# Fitting a nanobody to a DUF4440 domain

This site on a bacterial DUF4440 domain-containing protein asks two different things of a binder. One part mixes aromatic and aliphatic side chains with polar groups that need partners if they are buried. The other is a loop in which prolines and a leucine run straight into three aspartates. A nanobody has to serve both with a single fold.

Target sequence: MTRASCEPARTTDPDLVAIRDELASREPVFHRPEWGTTRADFDRMLAGCFWETGASGRRYSRAFVLDELERRYASPPLDDDWESCDFHCQRLADDLYLLTYSLRQGARETRRSTIWQRAGSEWKIVFHQGTIVQDA

Starting nanobody: QVQLVESGGGLVQAGGSLRLSCAASGSSISDLPMGWYRQAPGKQREVVATSPISGRTKYADSVKGRFTISRDNDKNTVDLQMNNLKPEDTADYYCRALKIDGALVALDYWGQGTQVTVSS

Here is the predicted structure of the unmutated complex.
Amino acid sequence: MTRASCEPARTTDPDLVAIRDELASREPVFHRPEWGTTRADFDRMLAGCFWETGASGRRYSRAFVLDELERRYASPPLDDDWESCDFHCQRLADDLYLLTYSLRQGARETRRSTIWQRAGSEWKIVFHQGTIVQDA
Amino acid sequence: QVQLVESGGGLVQAGGSLRLSCAASGSSISDLPMGWYRQAPGKQREVVATSPISGRTKYADSVKGRFTISRDNDKNTVDLQMNNLKPEDTADYYCRALKIDGALVALDYWGQGTQVTVSS
Repeated sequence: MTRASCEPARTTDPDLVAIRDELASREPVFHRPEWGTTRADFDRMLAGCFWETGASGRRYSRAFVLDELERRYASPPLDDDWESCDFHCQRLADDLYLLTYSLRQGARETRRSTIWQRAGSEWKIVFHQGTIVQDA
Repeated sequence: QVQLVESGGGLVQAGGSLRLSCAASGSSISDLPMGWYRQAPGKQREVVATSPISGRTKYADSVKGRFTISRDNDKNTVDLQMNNLKPEDTADYYCRALKIDGALVALDYWGQGTQVTVSS
């Protein structure tokens, strides 16, 4: 049995394709300065209960994330190679969506899960987790 | 934990050459976008050269054609060859690596720096 035979069949519900594509345009959030680069921008983008787990397994509070974003945009830029693919969107409840995708940076691949909340005309991140893809 | 240690700085006369080396530990450089930066006294830190994991290296206009960034995966180093040095290249030079971790947080690693002084 190959690893491919255990893979889920992941098809986004046709009713969710527009939402999937909109959310995909916001991800990976780290690389999307067109959606905002200031502390105020990120404060609007994050739900009050937001926190995240990085691919390293480290956990980051909302306050820490906002402080780090300010530091990042005060620092000199570093060009990155990245590619995202394999987006899937699932509705968890009214105005609450799970977006999953793969993110590659060179040979490093991670799977990303982001819970997005629609708040009126805005989108807010409730939770994010990355996982490093490793060989079995 | 990724650690970066720069070496190769020193005093050199204008027109001379130096090679800086950044030795990485705790991760393979093949997994890290990396770059060289510099900071002259009283100035903001600026990018000198960047080397993505794949794709093309990039250089600040002020050093293009004179500096070359390169990787040595066997030694796990990222080097900066600096030719035709000018007094305005005088600065502390820093190696940097970045690893995306969360949606909004990266692990950002800097070396402690190596000083380059170019005398006229």

Every structure here is a computer prediction, and every effect on binding is judged from those models, not measured. Numbering runs sequentially along each chain, with no antibody scheme. Each mutant is built on, and compared with, the current lead, which at first is the starting nanobody.

## G55→F, K99→S, A103→L and L107→A

In the nanobody's CDR3, A103 makes backbone hydrogen bonds to target F30 and E52, and L107 rests on target R58. K99, like G55 in CDR2, only grazes the target.

The predicted effect is strongly unfavorable. No reliable binding pose emerges, so we cannot tell which replacement is responsible.

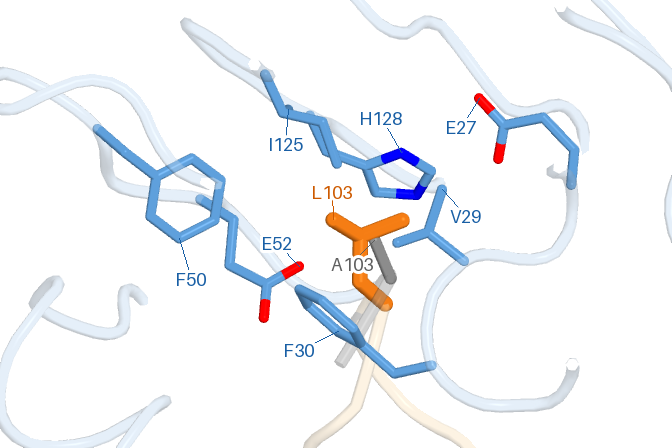
A103→L near target F30, E52 and H128, with the old side chain gray, the new one orange and target residues blue. Throughout, dashed lines are the polar contacts of just the one model drawn; the discussion ignores those that don't recur across predictions.

## K58→Y, A103→Y, V105→T and L107→Y

CDR2's K58 forms a salt bridge with target D79, while CDR3's V105 sits against target Y60, F64 and V65. A103 and L107 start as above.

Here's the takeaway: modelled binding deteriorates. The new Y103, T105 and Y107 hydrogen-bond to target E27, E52 and S56 respectively, but Y58 finds no stable partner. The added bonds may not repay the lost salt bridge and weakened packing around target F30.

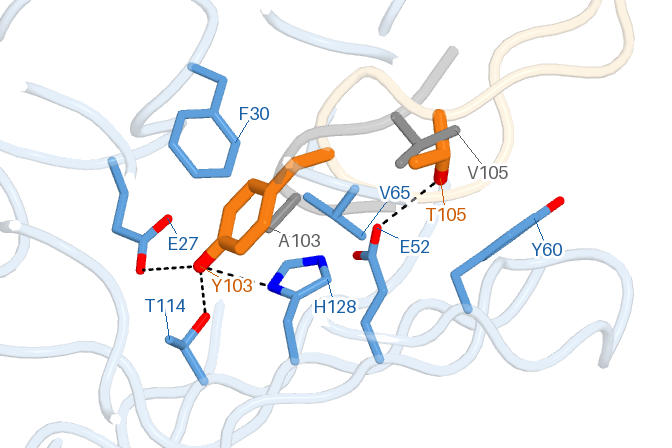
A103→Y and V105→T with target E27, E52, Y60 and V65.

## I100→F

CDR3's I100 touches target F30, H31 and Q105, and its backbone bonds to target R108.

The predicted outcome is a large gain of affinity, and this mutant becomes the current lead. F100 keeps the backbone bond and now lies against target D80 and Q105. Framework Y37 also shifts its hydrogen bonding to the backbone of target P76 and L78. The broad, flat ring may seat CDR3 better beside that loop.

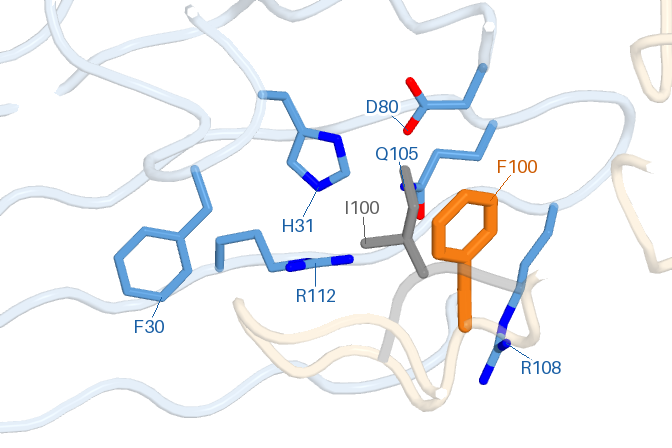
I100→F with target F30, H31, D80, Q105 and R108.

## S54→F, A97→L, G102→L and A103→S

CDR2's S54 and CDR3's A97 hardly reach the target. G102 bonds backbone to backbone with target G130, and A103 now nestles against target E52 and Y60.

These replacements sharply reduce predicted binding, leaving no dependable pose. A glycine so close to the target's backbone may have no room for a side chain, although this mutant cannot single it out.

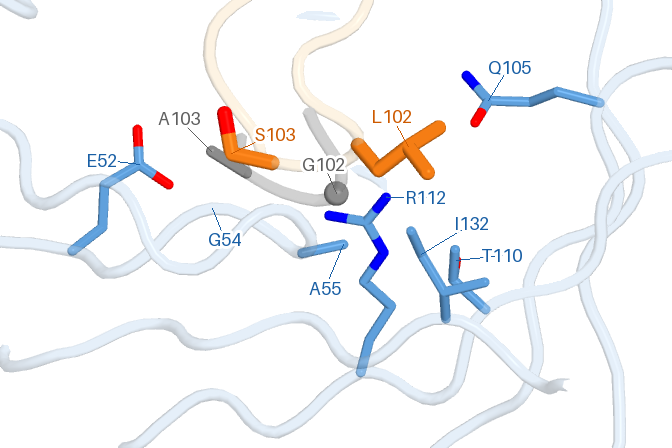
G102→L and A103→S near target E52, G54 and R112.

## L107→P

In the current lead, CDR3's L107 leans on target F64, part of a helix.

If we introduce proline, we see much looser binding in the prediction, with no convincing pose. Proline removes a backbone NH and restricts the chain's angles, so it probably disturbs the shape of CDR3 as well as giving up the leucine contact.

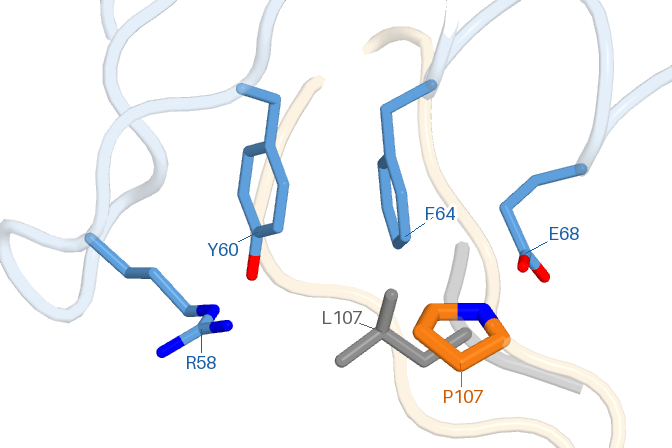
L107→P beside target R58, Y60, F64 and E68.

## I29→V, P33→V, P52→S and A103→S

In CDR1, I29 has no lasting contact and P33 touches target L78. CDR2's P52 skims target D79 and D81, and A103 sits against target E52 and Y60.

Together these replacements strengthen modelled binding, and all four join the current lead. V29 stays clear of the target, V33 keeps L78, and S103 keeps Y60. The nanobody's S52 and S54 now hydrogen-bond to target D81, and its R56 pairs with target D79. Better pairing with the aspartates is a plausible reason, but no one replacement can take the credit.

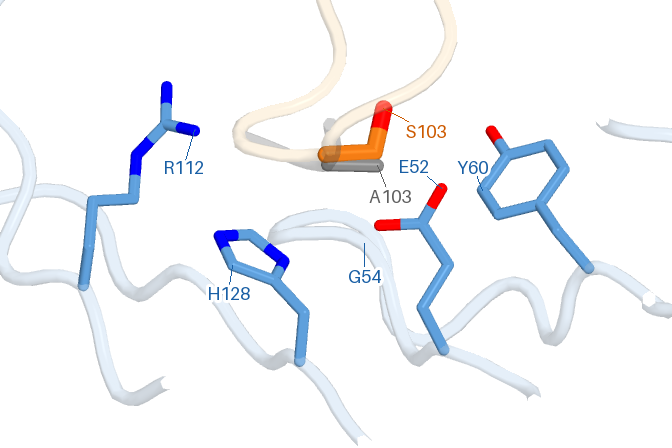
A103→S with target E52, Y60 and R112.

## S30→K

CDR1's S30 makes no consistent contact with the target.

The computed effect is essentially null. Lysine finds no partner either, so its charge presumably just faces solvent. The current lead keeps serine.

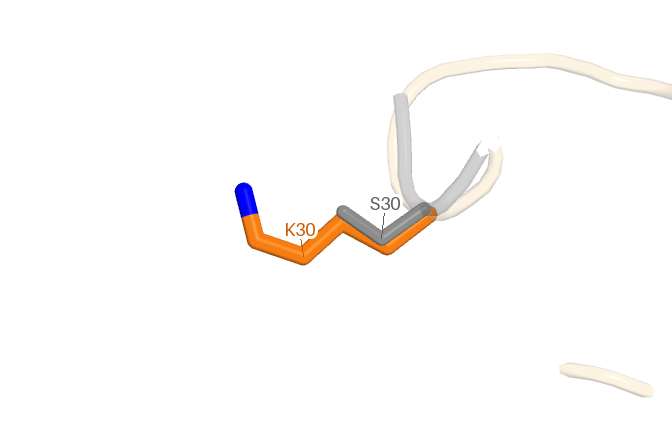
S30→K, with no target residue close enough to be drawn.

## S52→L, L98→I, S103→P and L104→D

The nanobody's S52 bonds to target D81, L98 touches target R72 and L78, and S103's backbone bonds to target R112. L104 sits among target F30, F50, E52, I125 and H128.

Predicted binding deteriorates badly, and no trustworthy pose remains. Aspartate would put a charge in a largely hydrophobic pocket beside a glutamate, and proline could distort CDR3. Either might be enough.

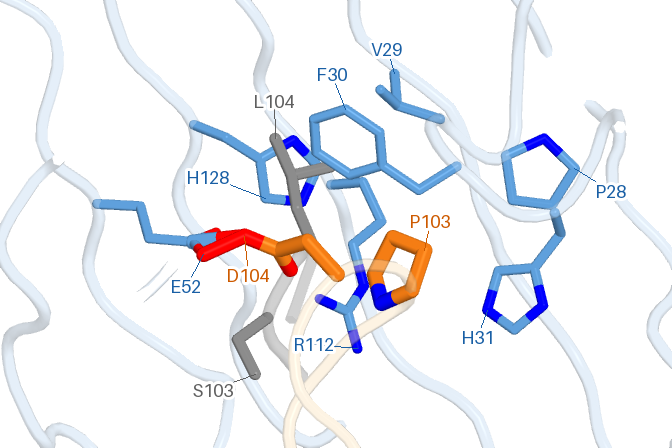
S103→P and L104→D near target F30, E52, R112 and H128.

## L98→W and V105→W

CDR3's L98 contacts target R72 and L78, while V105 fits against target Y60, V65 and E68.

We get a large predicted loss of affinity. W98 spreads onto target P77 and D80, and W105 moves to target F30 and L69. The backbone bond from G102 to target G130 disappears, suggesting that the extra bulk displaces the tip of CDR3.

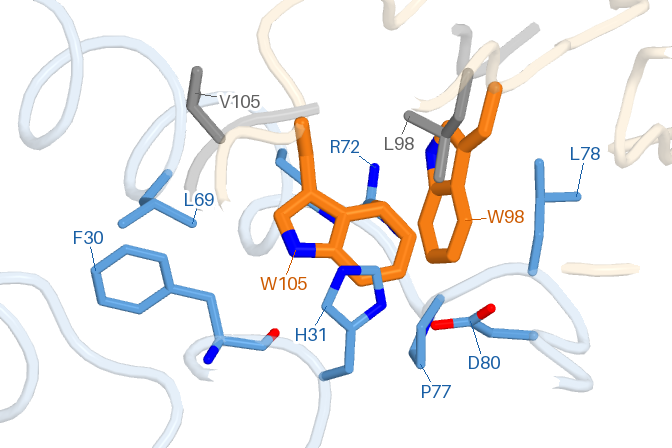
L98→W and V105→W with target F30, L69, R72, P77, L78 and D80.

## R96→I and D108→A

At the base of CDR3, R96 hydrogen-bonds to the backbone of target R72 and P76, and D108's backbone bonds to target R71.

The pair greatly reduces modelled binding. I96 still touches target L78, but its side chain cannot donate hydrogen bonds, and A108 only brushes target E68. V105 also loses its backbone bond to target E52. These polar residues may brace the whole loop.

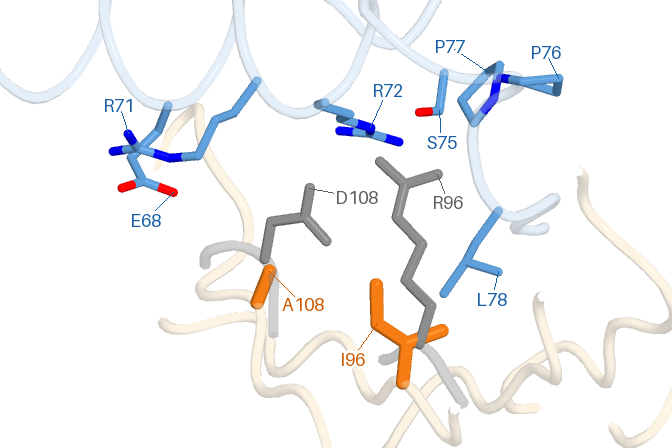
R96→I and D108→A with target E68, R71, R72, P76 and L78.

## M34→V and A106→G

Both positions are peripheral: CDR1's M34 grazes target L78, and CDR3's A106 grazes target E68 and R72.

With these replacements we expect tighter binding, and both enter the current lead. Neither new residue adds a contact. Instead, G102 gains a backbone bond to target R112, and L104 shifts toward target P28 and V29. The benefit looks indirect, perhaps a resettling of CDR3, and the contacts do not say which replacement causes it.

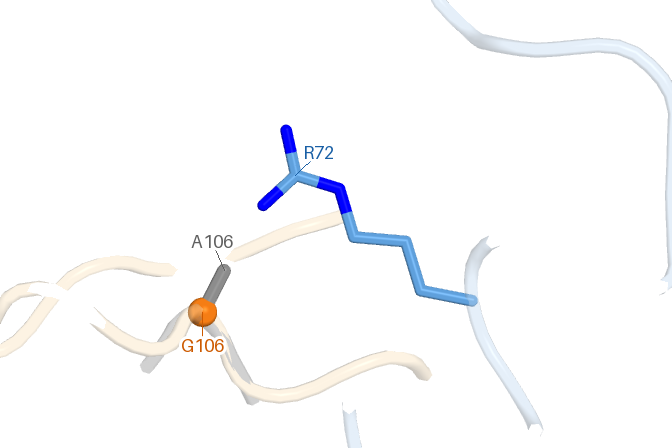
A106→G beside target R72.

## S52→Y, S54→R, K58→L and L98→V

In CDR2, S52 and S54 bond to target D81 and K58 pairs with target D79. CDR3's L98 rests on target R72.

This set weakens predicted binding. Y52 lies against target D79 and D80, R54 turns to target G106 and A107, V98 touches target L78, and L58 has no stable contact. Giving up three polar links to the aspartates is the likely cost.

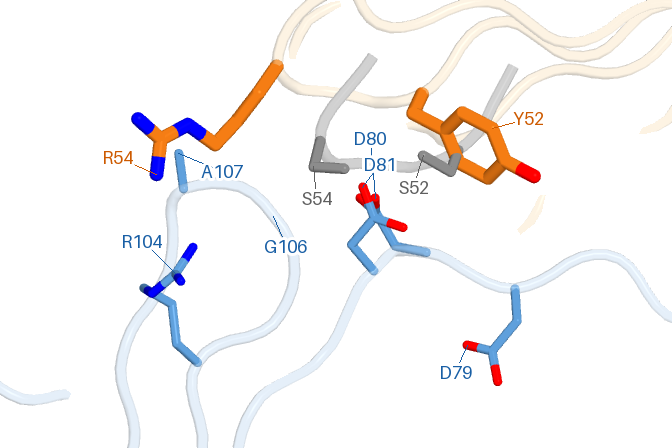
S52→Y and S54→R with target D79, D80, D81, G106 and A107.

## I53→R and V105→L

CDR2's I53 covers target Q105 and G106. V105 touches target Y60, V65, E68 and L69.

The modelled effect is unfavorable. R53 gains a salt bridge with target D80 but comes close to target R108, a like charge. L105 adds contact with target F64, while D108 loses a backbone bond to target E68. Repulsion or crowding could outweigh the gains.

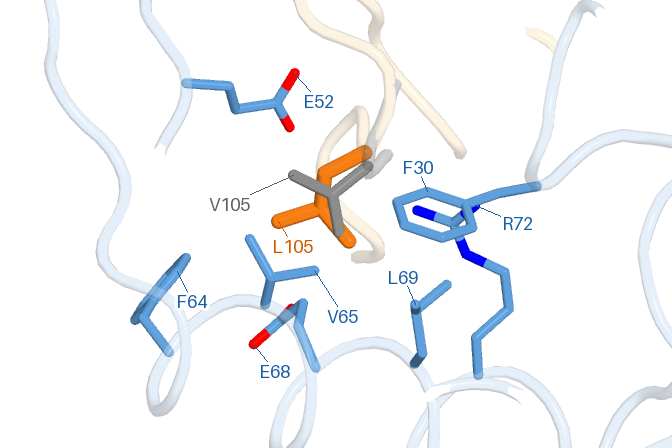
V105→L with target E52, F64, V65, E68, L69 and R72.

## V33→A, V34→M, S52→K and I53→R

The nanobody's V33 touches target L78, which V34 barely reaches. S52 bonds to target D81, and I53 lies on target Q105 and G106.

Binding deteriorates in the prediction. K52 and R53 form salt bridges with target D81 and D80, but R56 loses its bridge to target D79 and R53 again approaches target R108. A33 leaves target L78, and M34 stays peripheral. The added positive charges seem partly to displace existing pairings.

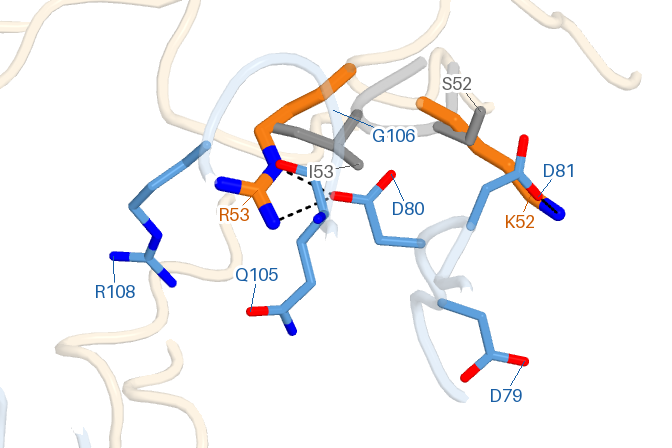
S52→K and I53→R with target D79, D80, D81, Q105 and R108.

## I53→Y and L98→D

CDR2's I53 contacts target Q105 and G106, and CDR3's L98 contacts target R72.

The predicted outcome is a loss of affinity. Y53 keeps both contacts and adds target D80, while D98 forms a salt bridge with target R72. However, framework Y37 and V47 lose their packing against target P76. That slip, or the cost of stripping water from an aspartate, may explain the result.

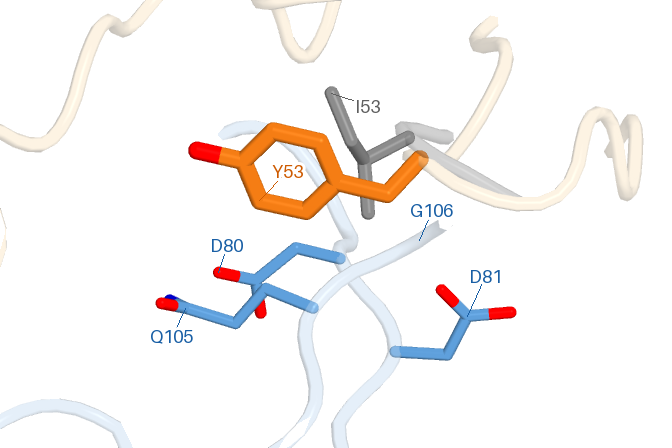
I53→Y with target D80, D81, Q105 and G106.

## S52→R, F100→I, L104→R and V105→A

The nanobody's S52 bonds to target D81, and F100 now touches target H31. L104 sits against target P28, V29, F30 and H128, with V105 next door against target Y60 and the helix.

These replacements greatly reduce computed binding. R52 pairs with target D79 and D81, and R104 with target E27, but I100 and A105 barely make contact. The new salt bridges apparently cannot make up for lost packing and a charge in the pocket.

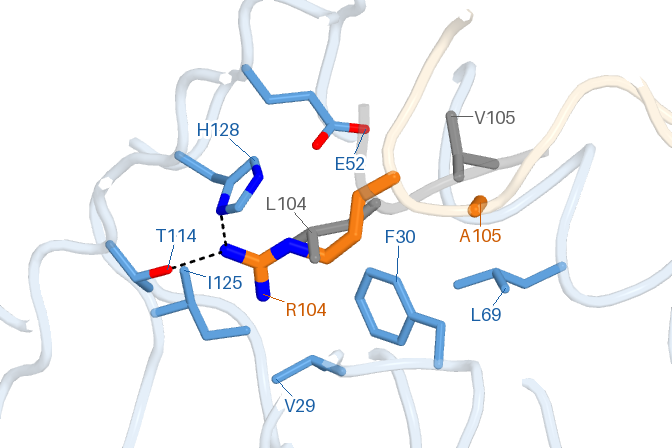
L104→R and V105→A with target V29, F30, E52, L69 and H128.

## V105→W

CDR3's V105 touches target Y60, V65, E68 and L69, and its backbone bonds to target E52.

With tryptophan here, the model gives much looser binding. W105 reaches more of the target, adding F30 and F64, but G102 loses its bond to target G130 and S103 loses target Y60 and R112. The ring probably wedges the neighboring loop tip out of place.

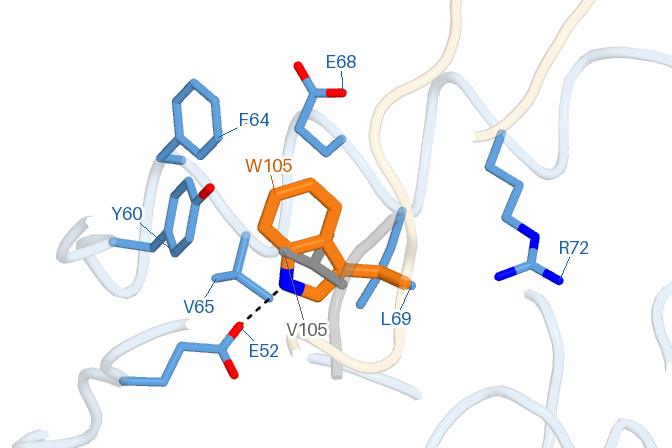
V105→W with target E52, Y60, F64, V65, E68 and L69.

## The resulting design

The best design is the lead produced by M34→V and A106→G, which also carries I100→F, I29→V, P33→V, P52→S and A103→S. It is predicted to bind far better than the starting nanobody, with a confidently modelled interface.

Final sequence: QVQLVESGGGLVQAGGSLRLSCAASGSSVSDLVVGWYRQAPGKQREVVATSSISGRTKYADSVKGRFTISRDNDKNTVDLQMNNLKPEDTADYYCRALKFDGSLVGLDYWGQGTQVTVSS

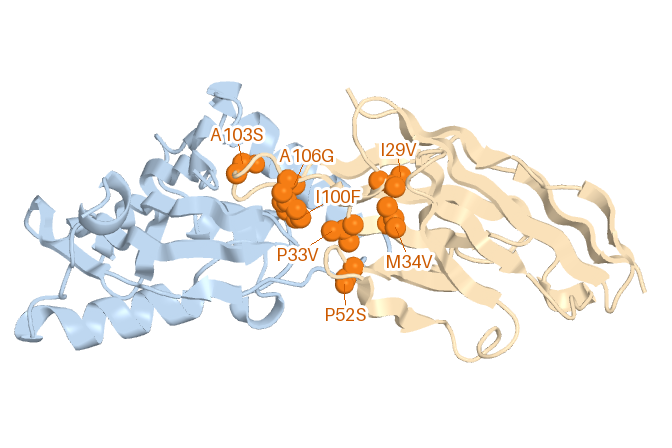
The whole final complex, with the target pale blue, the nanobody pale orange and side chains that differ from the start as orange spheres.

## What this target wants

The predictions favor a CDR3 that fits closely and keeps its hydrogen bonds. Phenylalanine at nanobody position 100 is the one gain isolated by a single replacement. D101 bonds to target A55, S56 and Y60, and the small G102 and S103 lie close against target G130 and R112. Position 104 suits a leucine beside target F30, and 105 a compact valine against Y60 and the helix. R96, L107 and D108 support the loop's flanks.

At the target's proline and aspartate loop, the models favor nanobody V33, Y37 and V47 covering target P76 and L78. Small hydroxyls at 52 and 54, with the positive R56 and K58, serve target D79 and D81.

The clearest things to avoid are tryptophan at 105 and proline at 107. Mutants with several replacements also argue, less directly, against bulk at 102 or 103, charge at 104, removing K58 and adding positive charge at 52 or 53. In these predictions, a new contact is a poor trade if it dislodges its neighbors.